User: The target is the RNA polymerase subunit sigma-70 from Planctomycetota: MNGTIEHMQLGAADSDTPDAWTDEQLLLEYRSQGDRNAFDELVRRYERELYGYLRRYLGDAEMAEDVFQQTFLQVHLKCGQFEPGRTVRPWLYTVATNQAIDLQRRNRRHRMVSLDRHSAAESENHAGPLLELLDSPEPNPSDEAELAERRDQVRRAIEDLPEQTRQVVILVYFQGLKYREAAEVMSIPVGTVKSRLHAAIRKLSETLNHTHLPK

The starting design is a 91-residue minibinder: SEAEERRGDFDQAVVNFQEVFVILNMLFPDPNSPAYQKELEEIKAQFRRDMAAIGAPGIAEQLIDILEEDGLTEDPAELSQELLKIYEASQ

Predicted structure:
Amino acid sequence: MNGTIEHMQLGAADSDTPDAWTDEQLLLEYRSQGDRNAFDELVRRYERELYGYLRRYLGDAEMAEDVFQQTFLQVHLKCGQFEPGRTVRPWLYTVATNQAIDLQRRNRRHRMVSLDRHSAAESENHAGPLLELLDSPEPNPSDEAELAERRDQVRRAIEDLPEQTRQVVILVYFQGLKYREAAEVMSIPVGTVKSRLHAAIRKLSETLNHTHLPK
Amino acid sequence: SEAEERRGDFDQAVVNFQEVFVILNMLFPDPNSPAYQKELEEIKAQFRRDMAAIGAPGIAEQLIDILEEDGLTEDPAELSQELLKIYEASQ
């Protein structure tokens, strides 16, 4: 929500700002001391990317907001289960994914993937390789309509992938997880992540070549 | 092991470049356009960062040249094996 937290309170007097701490340090501090400022900073760091992930995965803004809030409630409740030495980011995506799946099962709604341009969070090092190509500002006006059409074709082709293939595309190509991290989030082997990504690109190439290649 | 993680990260960097390069060429039909060149430079910049992160920045330009020249025409798996040999020799 609102509230940039500039200062975290934990002893050191000179350079003790939340901006300097790792995600792992923030979570451990919250786990061990109940430091609300550490928790709020962790939320601030992840709100844009997790909401964007949930929006793409669920296809519904209201569901994405609901699951985002549920995700951080679960982080509060489950932080004692987080093993020190583990990486926080893939764990957060695991929690978020589990909450999204649970919501979909309760609601019985048809799953809708949305890759529409909705994110304003391009300032992060975490962005996956397709995010910039599909969501970046439009180039010069002379190419604008044709590029927009081609981007839409790529988005539609991704949306039409089988669900588990589509999910690895979102985690890796949009959210920028490493293969082993996406494998952890989805509870599948790393080799399966790689094969699904390869199959996705092959299908995109076949679909787009079929629709655009002149004879 | 740490060496196994670095090889996995190398493989991902190469495969990511190959796949995003394919998408770039689907999106931008004119490779001489400023928009194409801008996005290509972003793809290259990301690859340079990936190579630096795994401790191999010195071979980044060599690999980029190969990927750009062969990335649309060579079998992706065979190209990845070629680049892996270069990486392992640099270690």

Where do they meet?

Reply: Mostly along the binder's first helix. Its D9, D11 and Q12 face the target's L177 to R180 stretch and K194. Further along, the helix lies against target Y173, I201, L130, L133, L208 and R150. The binder's following loop and second helix also reach the target. All structures and binding effects here are computed, not measured. Each design is compared with the reference, the best one so far, beginning with your starting sequence.

User: Binder E39, in helix 2, rests against target L133. Does the E39W variant enhance binding?

Reply: No, predicted binding is essentially unaltered. The tryptophan touches target E132, L133 and S136, while binder V20 loses its contact with L133. Gain and loss may cancel, and E39 stays.

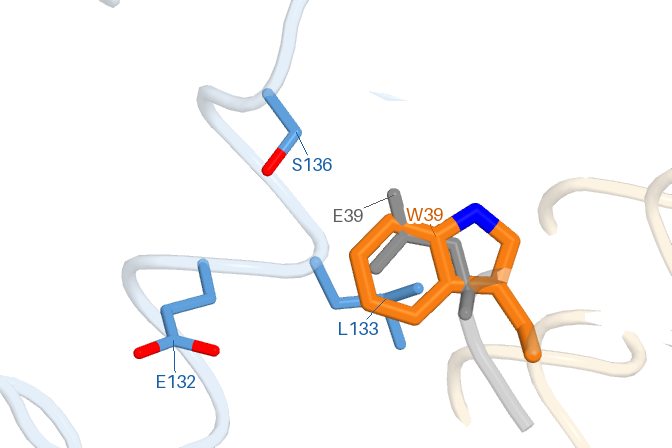
E39W beside target E132, L133 and S136, with the old side chain gray, the new one orange and target residues blue. In every panel, a dashed line is a polar contact in that particular model; only those that persist from model to model count as bonds in the text.

User: Binder M26, in helix 1, lies against target S205 and L208, and its backbone hydrogen-bonds to R150. Tell me whether M26E affects binding.

Reply: It seems to: predicted binding weakens, so M26 stays. The variant has no reliable pose, but a plausible cost is putting a charge where a nonpolar side chain meets the target's leucine.

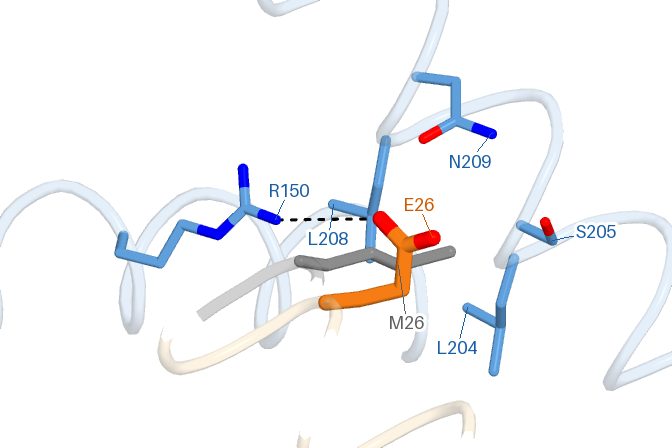
M26E with target R150, L204, S205 and L208.

User: Binder V20, also in helix 1, touches target P129 and L133. Does V20S render the binder less effective?

Reply: Yes, it is predicted to be far less effective, and the reference is unchanged. The serine's contacts are uncertain because the complex cannot be modelled with confidence. In this pose, a small polar group probably substitutes poorly for valine against two nonpolar residues.

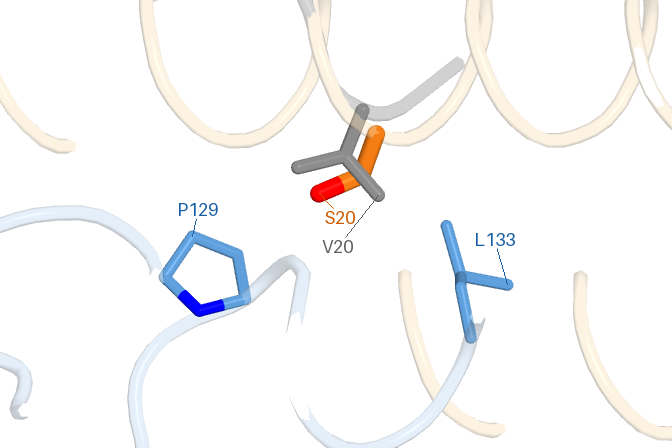
V20S laid onto the reference pose, near target P129 and L133.

User: Binder L27 ends helix 1 against target L133, R150 and R151. Would you keep the L27F variant or drop it?

Reply: Drop it; predicted binding suffers. No dependable pose emerges to explain why. The rigid ring may fit this arrangement less well than leucine does.

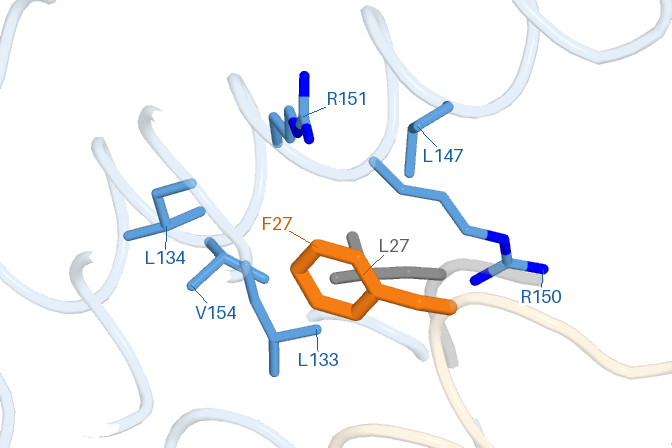
L27F among target L133, L147, R150, R151 and V154.

User: Binder E19, in helix 1, hydrogen-bonds to target Y173 and lies against both Y173 and I201. Does E19I enhance binding?

Reply: Yes, it greatly enhances predicted binding, and this design becomes the reference. Isoleucine gives up the hydrogen bond but keeps both neighbours. The pose shifts: binder V15 now meets target L197 and H198, and binder D11 leans on K194. Binder V20 leaves P129 and L133, and D9 stops packing against K178. The Y173 and I201 surface probably prefers a hydrocarbon to a carboxylate, which is costly to shield from water.

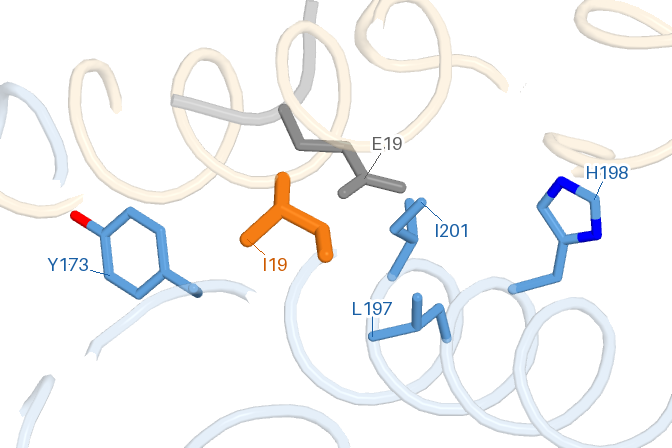
E19I with target Y173, L197, H198 and I201.

User: Binder P76, in helix 4, sits against target H198, I201 and R202. Tell me whether P76Y affects binding.

Reply: It seems to: modelled binding weakens, so P76 stays. Tyrosine finds no lasting contact, binder L72 leaves target L208, and binder S80 loses its hydrogen bond to H198. The compact proline likely lets this part of the binder sit close.

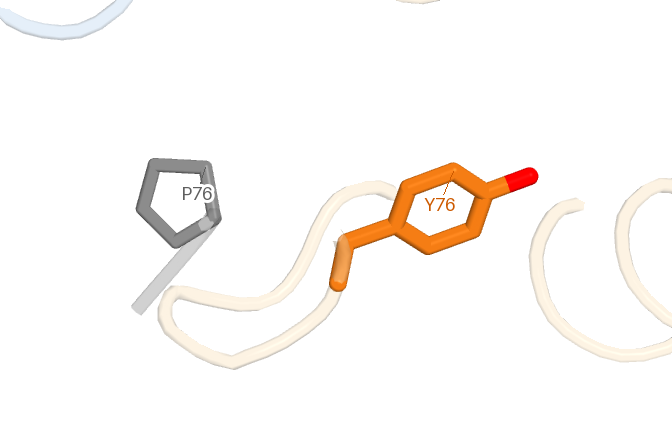
P76Y, with the reference binder laid onto the new pose and no target residue near enough to draw.

User: Binder P29, in the loop after helix 1, touches target R150. Does P29S make the binder less effective?

Reply: Yes, less effective by prediction, so P29 stays. Serine hydrogen-bonds to R150, and binder D11 and Q12 gain contacts with target Y179 and V172. However, binder F28, E39 and L72 part from target L147, L130 and L208, respectively. Proline's stiffness may hold the loop in a way that is worth more than the new bonds.

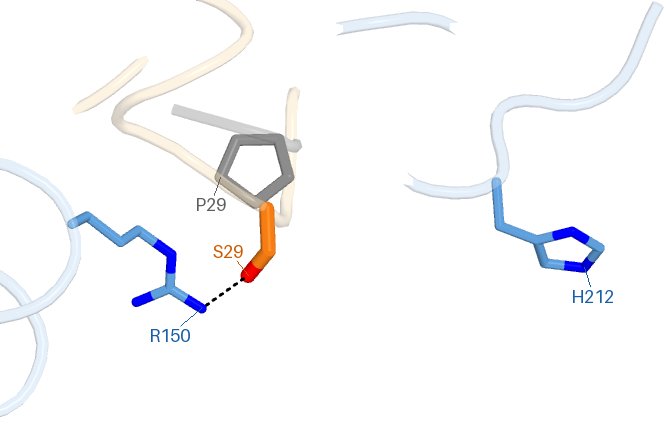
P29S near target R150 and H212.

User: Binder G8, early in helix 1, makes no consistent contact with the target. Would you keep G8L or drop it?

Reply: Keep it; predicted binding improves, making G8L/E19I the reference. Leucine nestles against target Y179, R180 and V190. Binder D11 trades its packing and salt bridge with K194 for packing and hydrogen bonds with Y179, and binder V15 loses H198. Leucine probably fills space that glycine leaves empty, and it also favors a helix more.

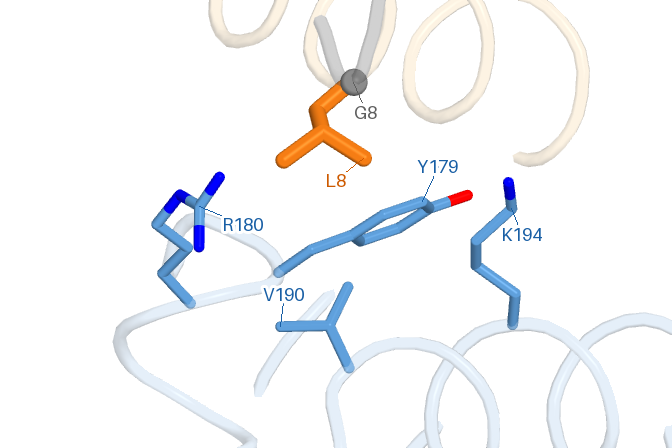
G8L with target Y179, R180, V190 and K194.

User: Next door, binder D9 forms a salt bridge with target K178. Does D9Q enhance binding?

Reply: No, computed binding is about the same, and D9 stays. Glutamine holds no stable contact with the target, which suggests that the salt bridge contributes little.

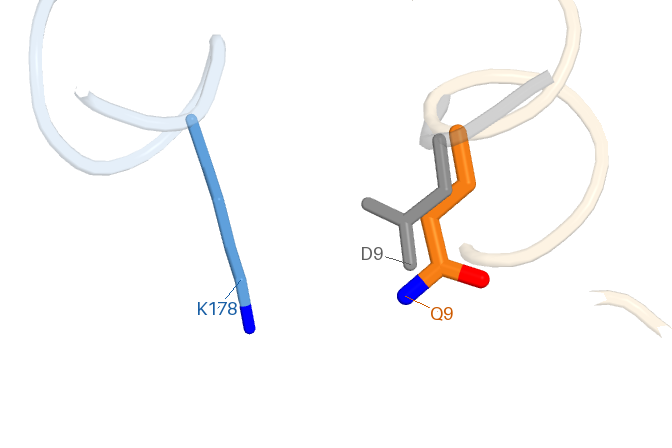
D9Q and target K178.

User: Binder L72, in a loop, touches target L208. Tell me whether L72I affects binding.

Reply: It doesn't appear to in the predictions, so L72 stays. Isoleucine meets target S205 as well as L208, binder V22 reaches L208, and the backbone of binder T73 hydrogen-bonds to S205. These additions bring no clear benefit, and the two similar side chains seem interchangeable here.

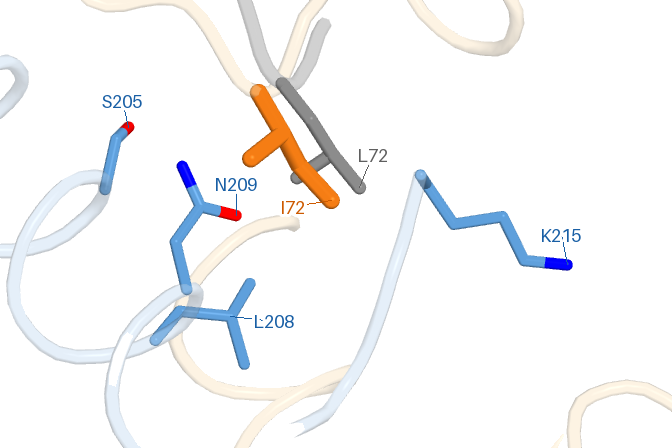
L72I with target S205, L208, N209 and K215.

User: Binder E74, in the same loop, only grazes target R202 and N209. Does E74W render the binder less effective?

Reply: No; it is predicted to be about equally effective, and E74 stays. The tryptophan settles on no target residue, though binder I23 picks up target Y173. Position 74 probably lies too far out for extra bulk to matter.

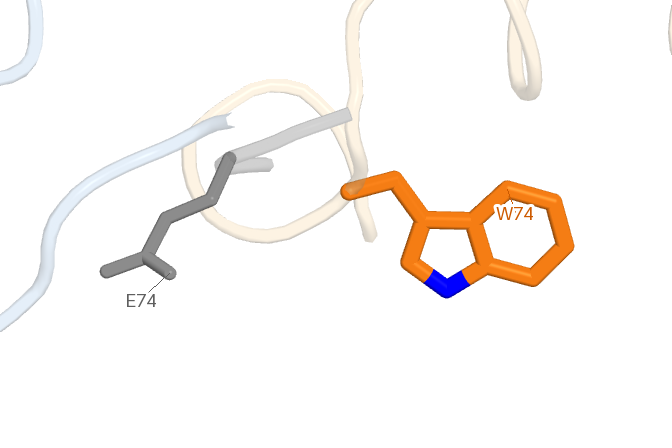
E74W, with the reference binder laid onto the new pose and no target residue within drawing range.

User: Binder E5, near the start of helix 1, lies along target R180 and forms a salt bridge with it. Would you keep E5W or drop it?

Reply: Either way; predicted binding doesn't shift appreciably, so the reference retains E5. Tryptophan still meets R180, without the charge pairing. Binder L8 loses R180 and S80 loses its bond to H198, while binder D11 gains K194 and H198 and I23 gains Y173. It looks like an even trade.

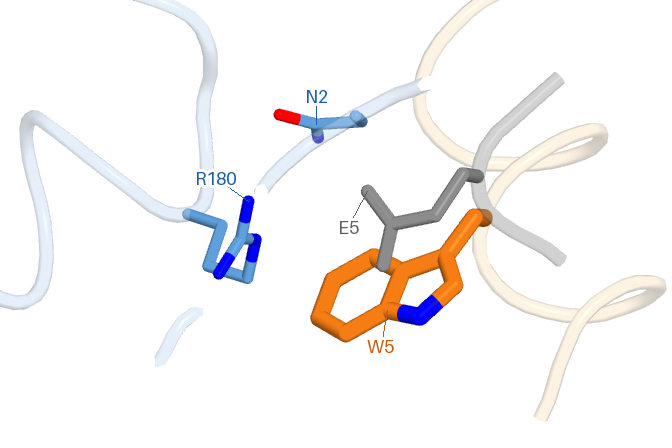
E5W with target N2 and R180.

User: In the current reference, binder E39 has no persistent target contact. Does E39Y enhance binding?

Reply: No, modelled binding is practically unaltered, and E39 stays. Tyrosine reaches target P129, L130 and L133, while binder D11 loses its backbone hydrogen bond to Y179. As with tryptophan, an aromatic ring here adds contact without an evident payoff.

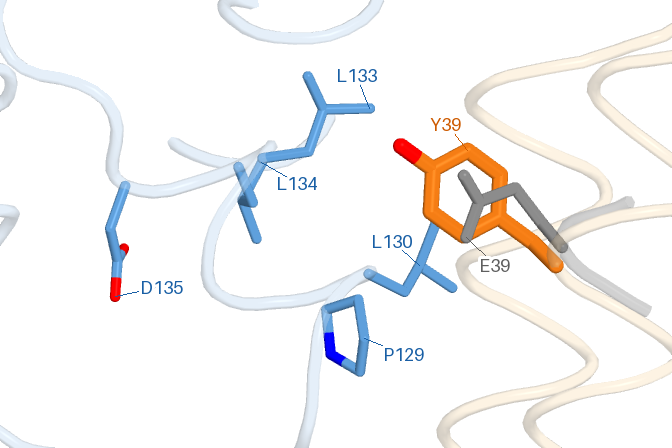
E39Y near target P129, L130 and L133.

User: Back at binder D9, which pairs with target K178, tell me whether D9N affects binding.

Reply: It doesn't appear to; the prediction is much the same, and D9 stays. Asparagine only brushes K178. Both neutral amides are tolerated, so the charge at this position seems dispensable.

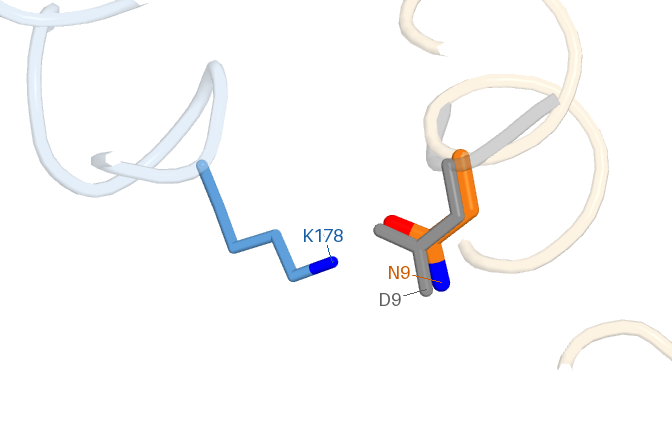
D9N and target K178.

User: Binder N16, midway along helix 1, rests on target Y173. Does N16S make the binder less effective?

Reply: No; expected binding is about equal, and N16 stays. Serine hardly reaches Y173, but binder I23 now touches that ring, perhaps compensating. Binder D11 also meets target K194 and hydrogen-bonds to H198, which loses its bond to binder S80.

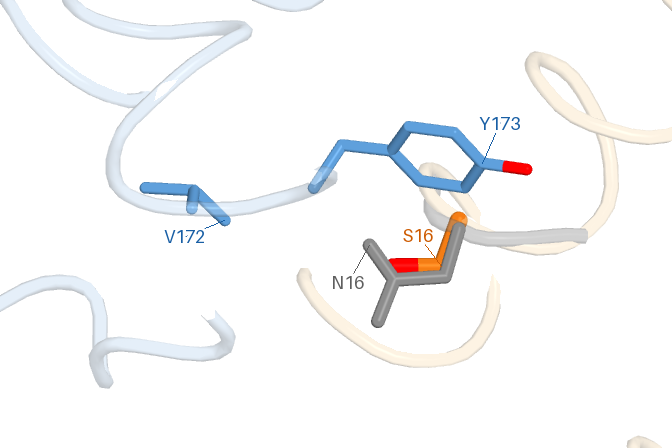
N16S beside target V172 and Y173.

User: Binder L27 now contacts target L134, R150, R151 and V154, with a backbone hydrogen bond to R150. Would you keep L27Y or drop it?

Reply: Either way; predicted binding holds about level, so L27 stays. Tyrosine lies against target L147, R150 and R151. Binder F28 loses L147, while M26 gains target A157 and L204. A ring can therefore fit here. Phenylalanine's poorer result comes from the starting design, so the difference could reflect either the shifted pose or tyrosine's hydroxyl.

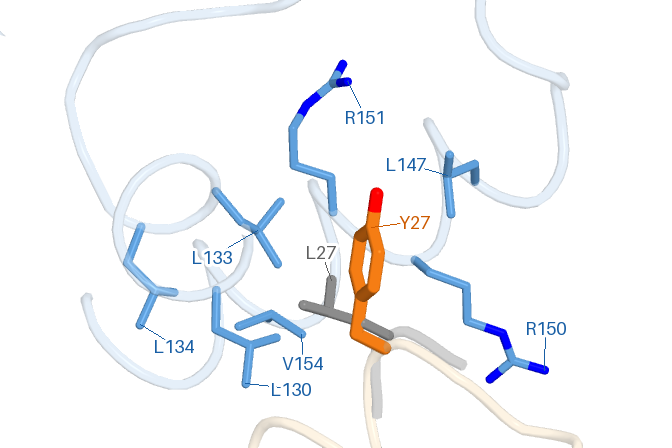
L27Y among target L134, L147, R150, R151 and V154.

User: Binder V20 now sits against target Y173. Does V20S enhance binding in this reference?

Reply: Yes, it enhances predicted binding, and the change is carried forward. Serine stays against Y173 and hydrogen-bonds to it, and binder I23 also settles onto that tyrosine. The contrast with the starting design likely comes from the shift that accompanies E19I. Before it, position 20 faces the target's nonpolar P129 and L133; after it, a hydroxyl there has a partner.

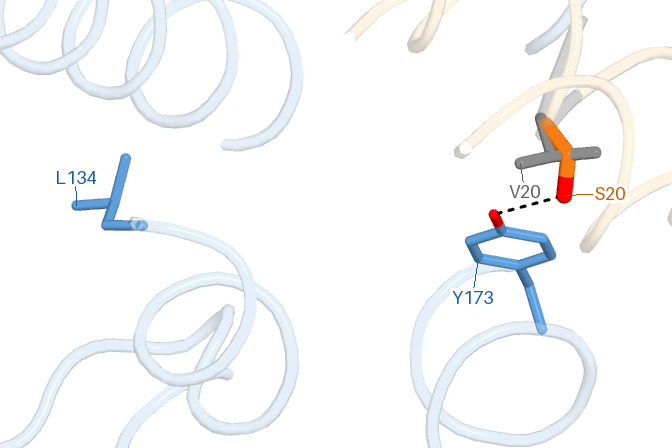
V20S with target L134 and Y173.

User: Which design is best overall?

Reply: G8L/E19I/V20S, which is predicted to bind far better than the start and has a confidently modelled interface. Its sequence is: SEAEERRLDFDQAVVNFQISFVILNMLFPDPNSPAYQKELEEIKAQFRRDMAAIGAPGIAEQLIDILEEDGLTEDPAELSQELLKIYEASQ

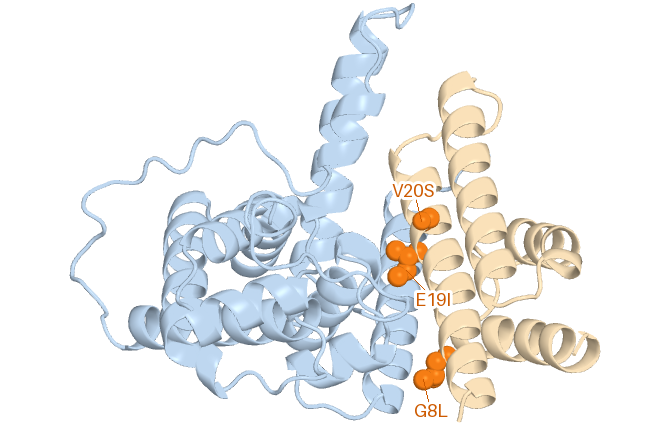
The whole final complex, with the target pale blue, the binder pale orange and the G8L/E19I/V20S side chains as orange spheres.

User: What does this target want from a binder?

Reply: The predictions favor a first helix that presents nonpolar side chains along its length. That means leucine at binder position 8 against target Y179, R180 and V190, isoleucine at 19 against Y173 and I201, and methionine at 26 against V154 and L208. Leucine suits position 27, though tyrosine is tolerated in the later pose. Polar groups fit where they have partners: binder D11 and Q12 hydrogen-bond to target Y179, and serine is favored at 20 once that position faces Y173. Outside the helix, the predictions favor keeping binder P29 against target R150 and P76 against H198, I201 and R202.

They argue against glutamate at binder positions 19 and 26, serine at 29 and tyrosine at 76, and, in the starting pose, against serine at 20 and phenylalanine at 27. Aromatic rings at 5, 39 and 74 bring no predicted gain, and the modest swaps at 9, 16 and 72 matter little. Added contacts alone do not ensure better predicted binding, and a change is worth reassessing when the pose moves.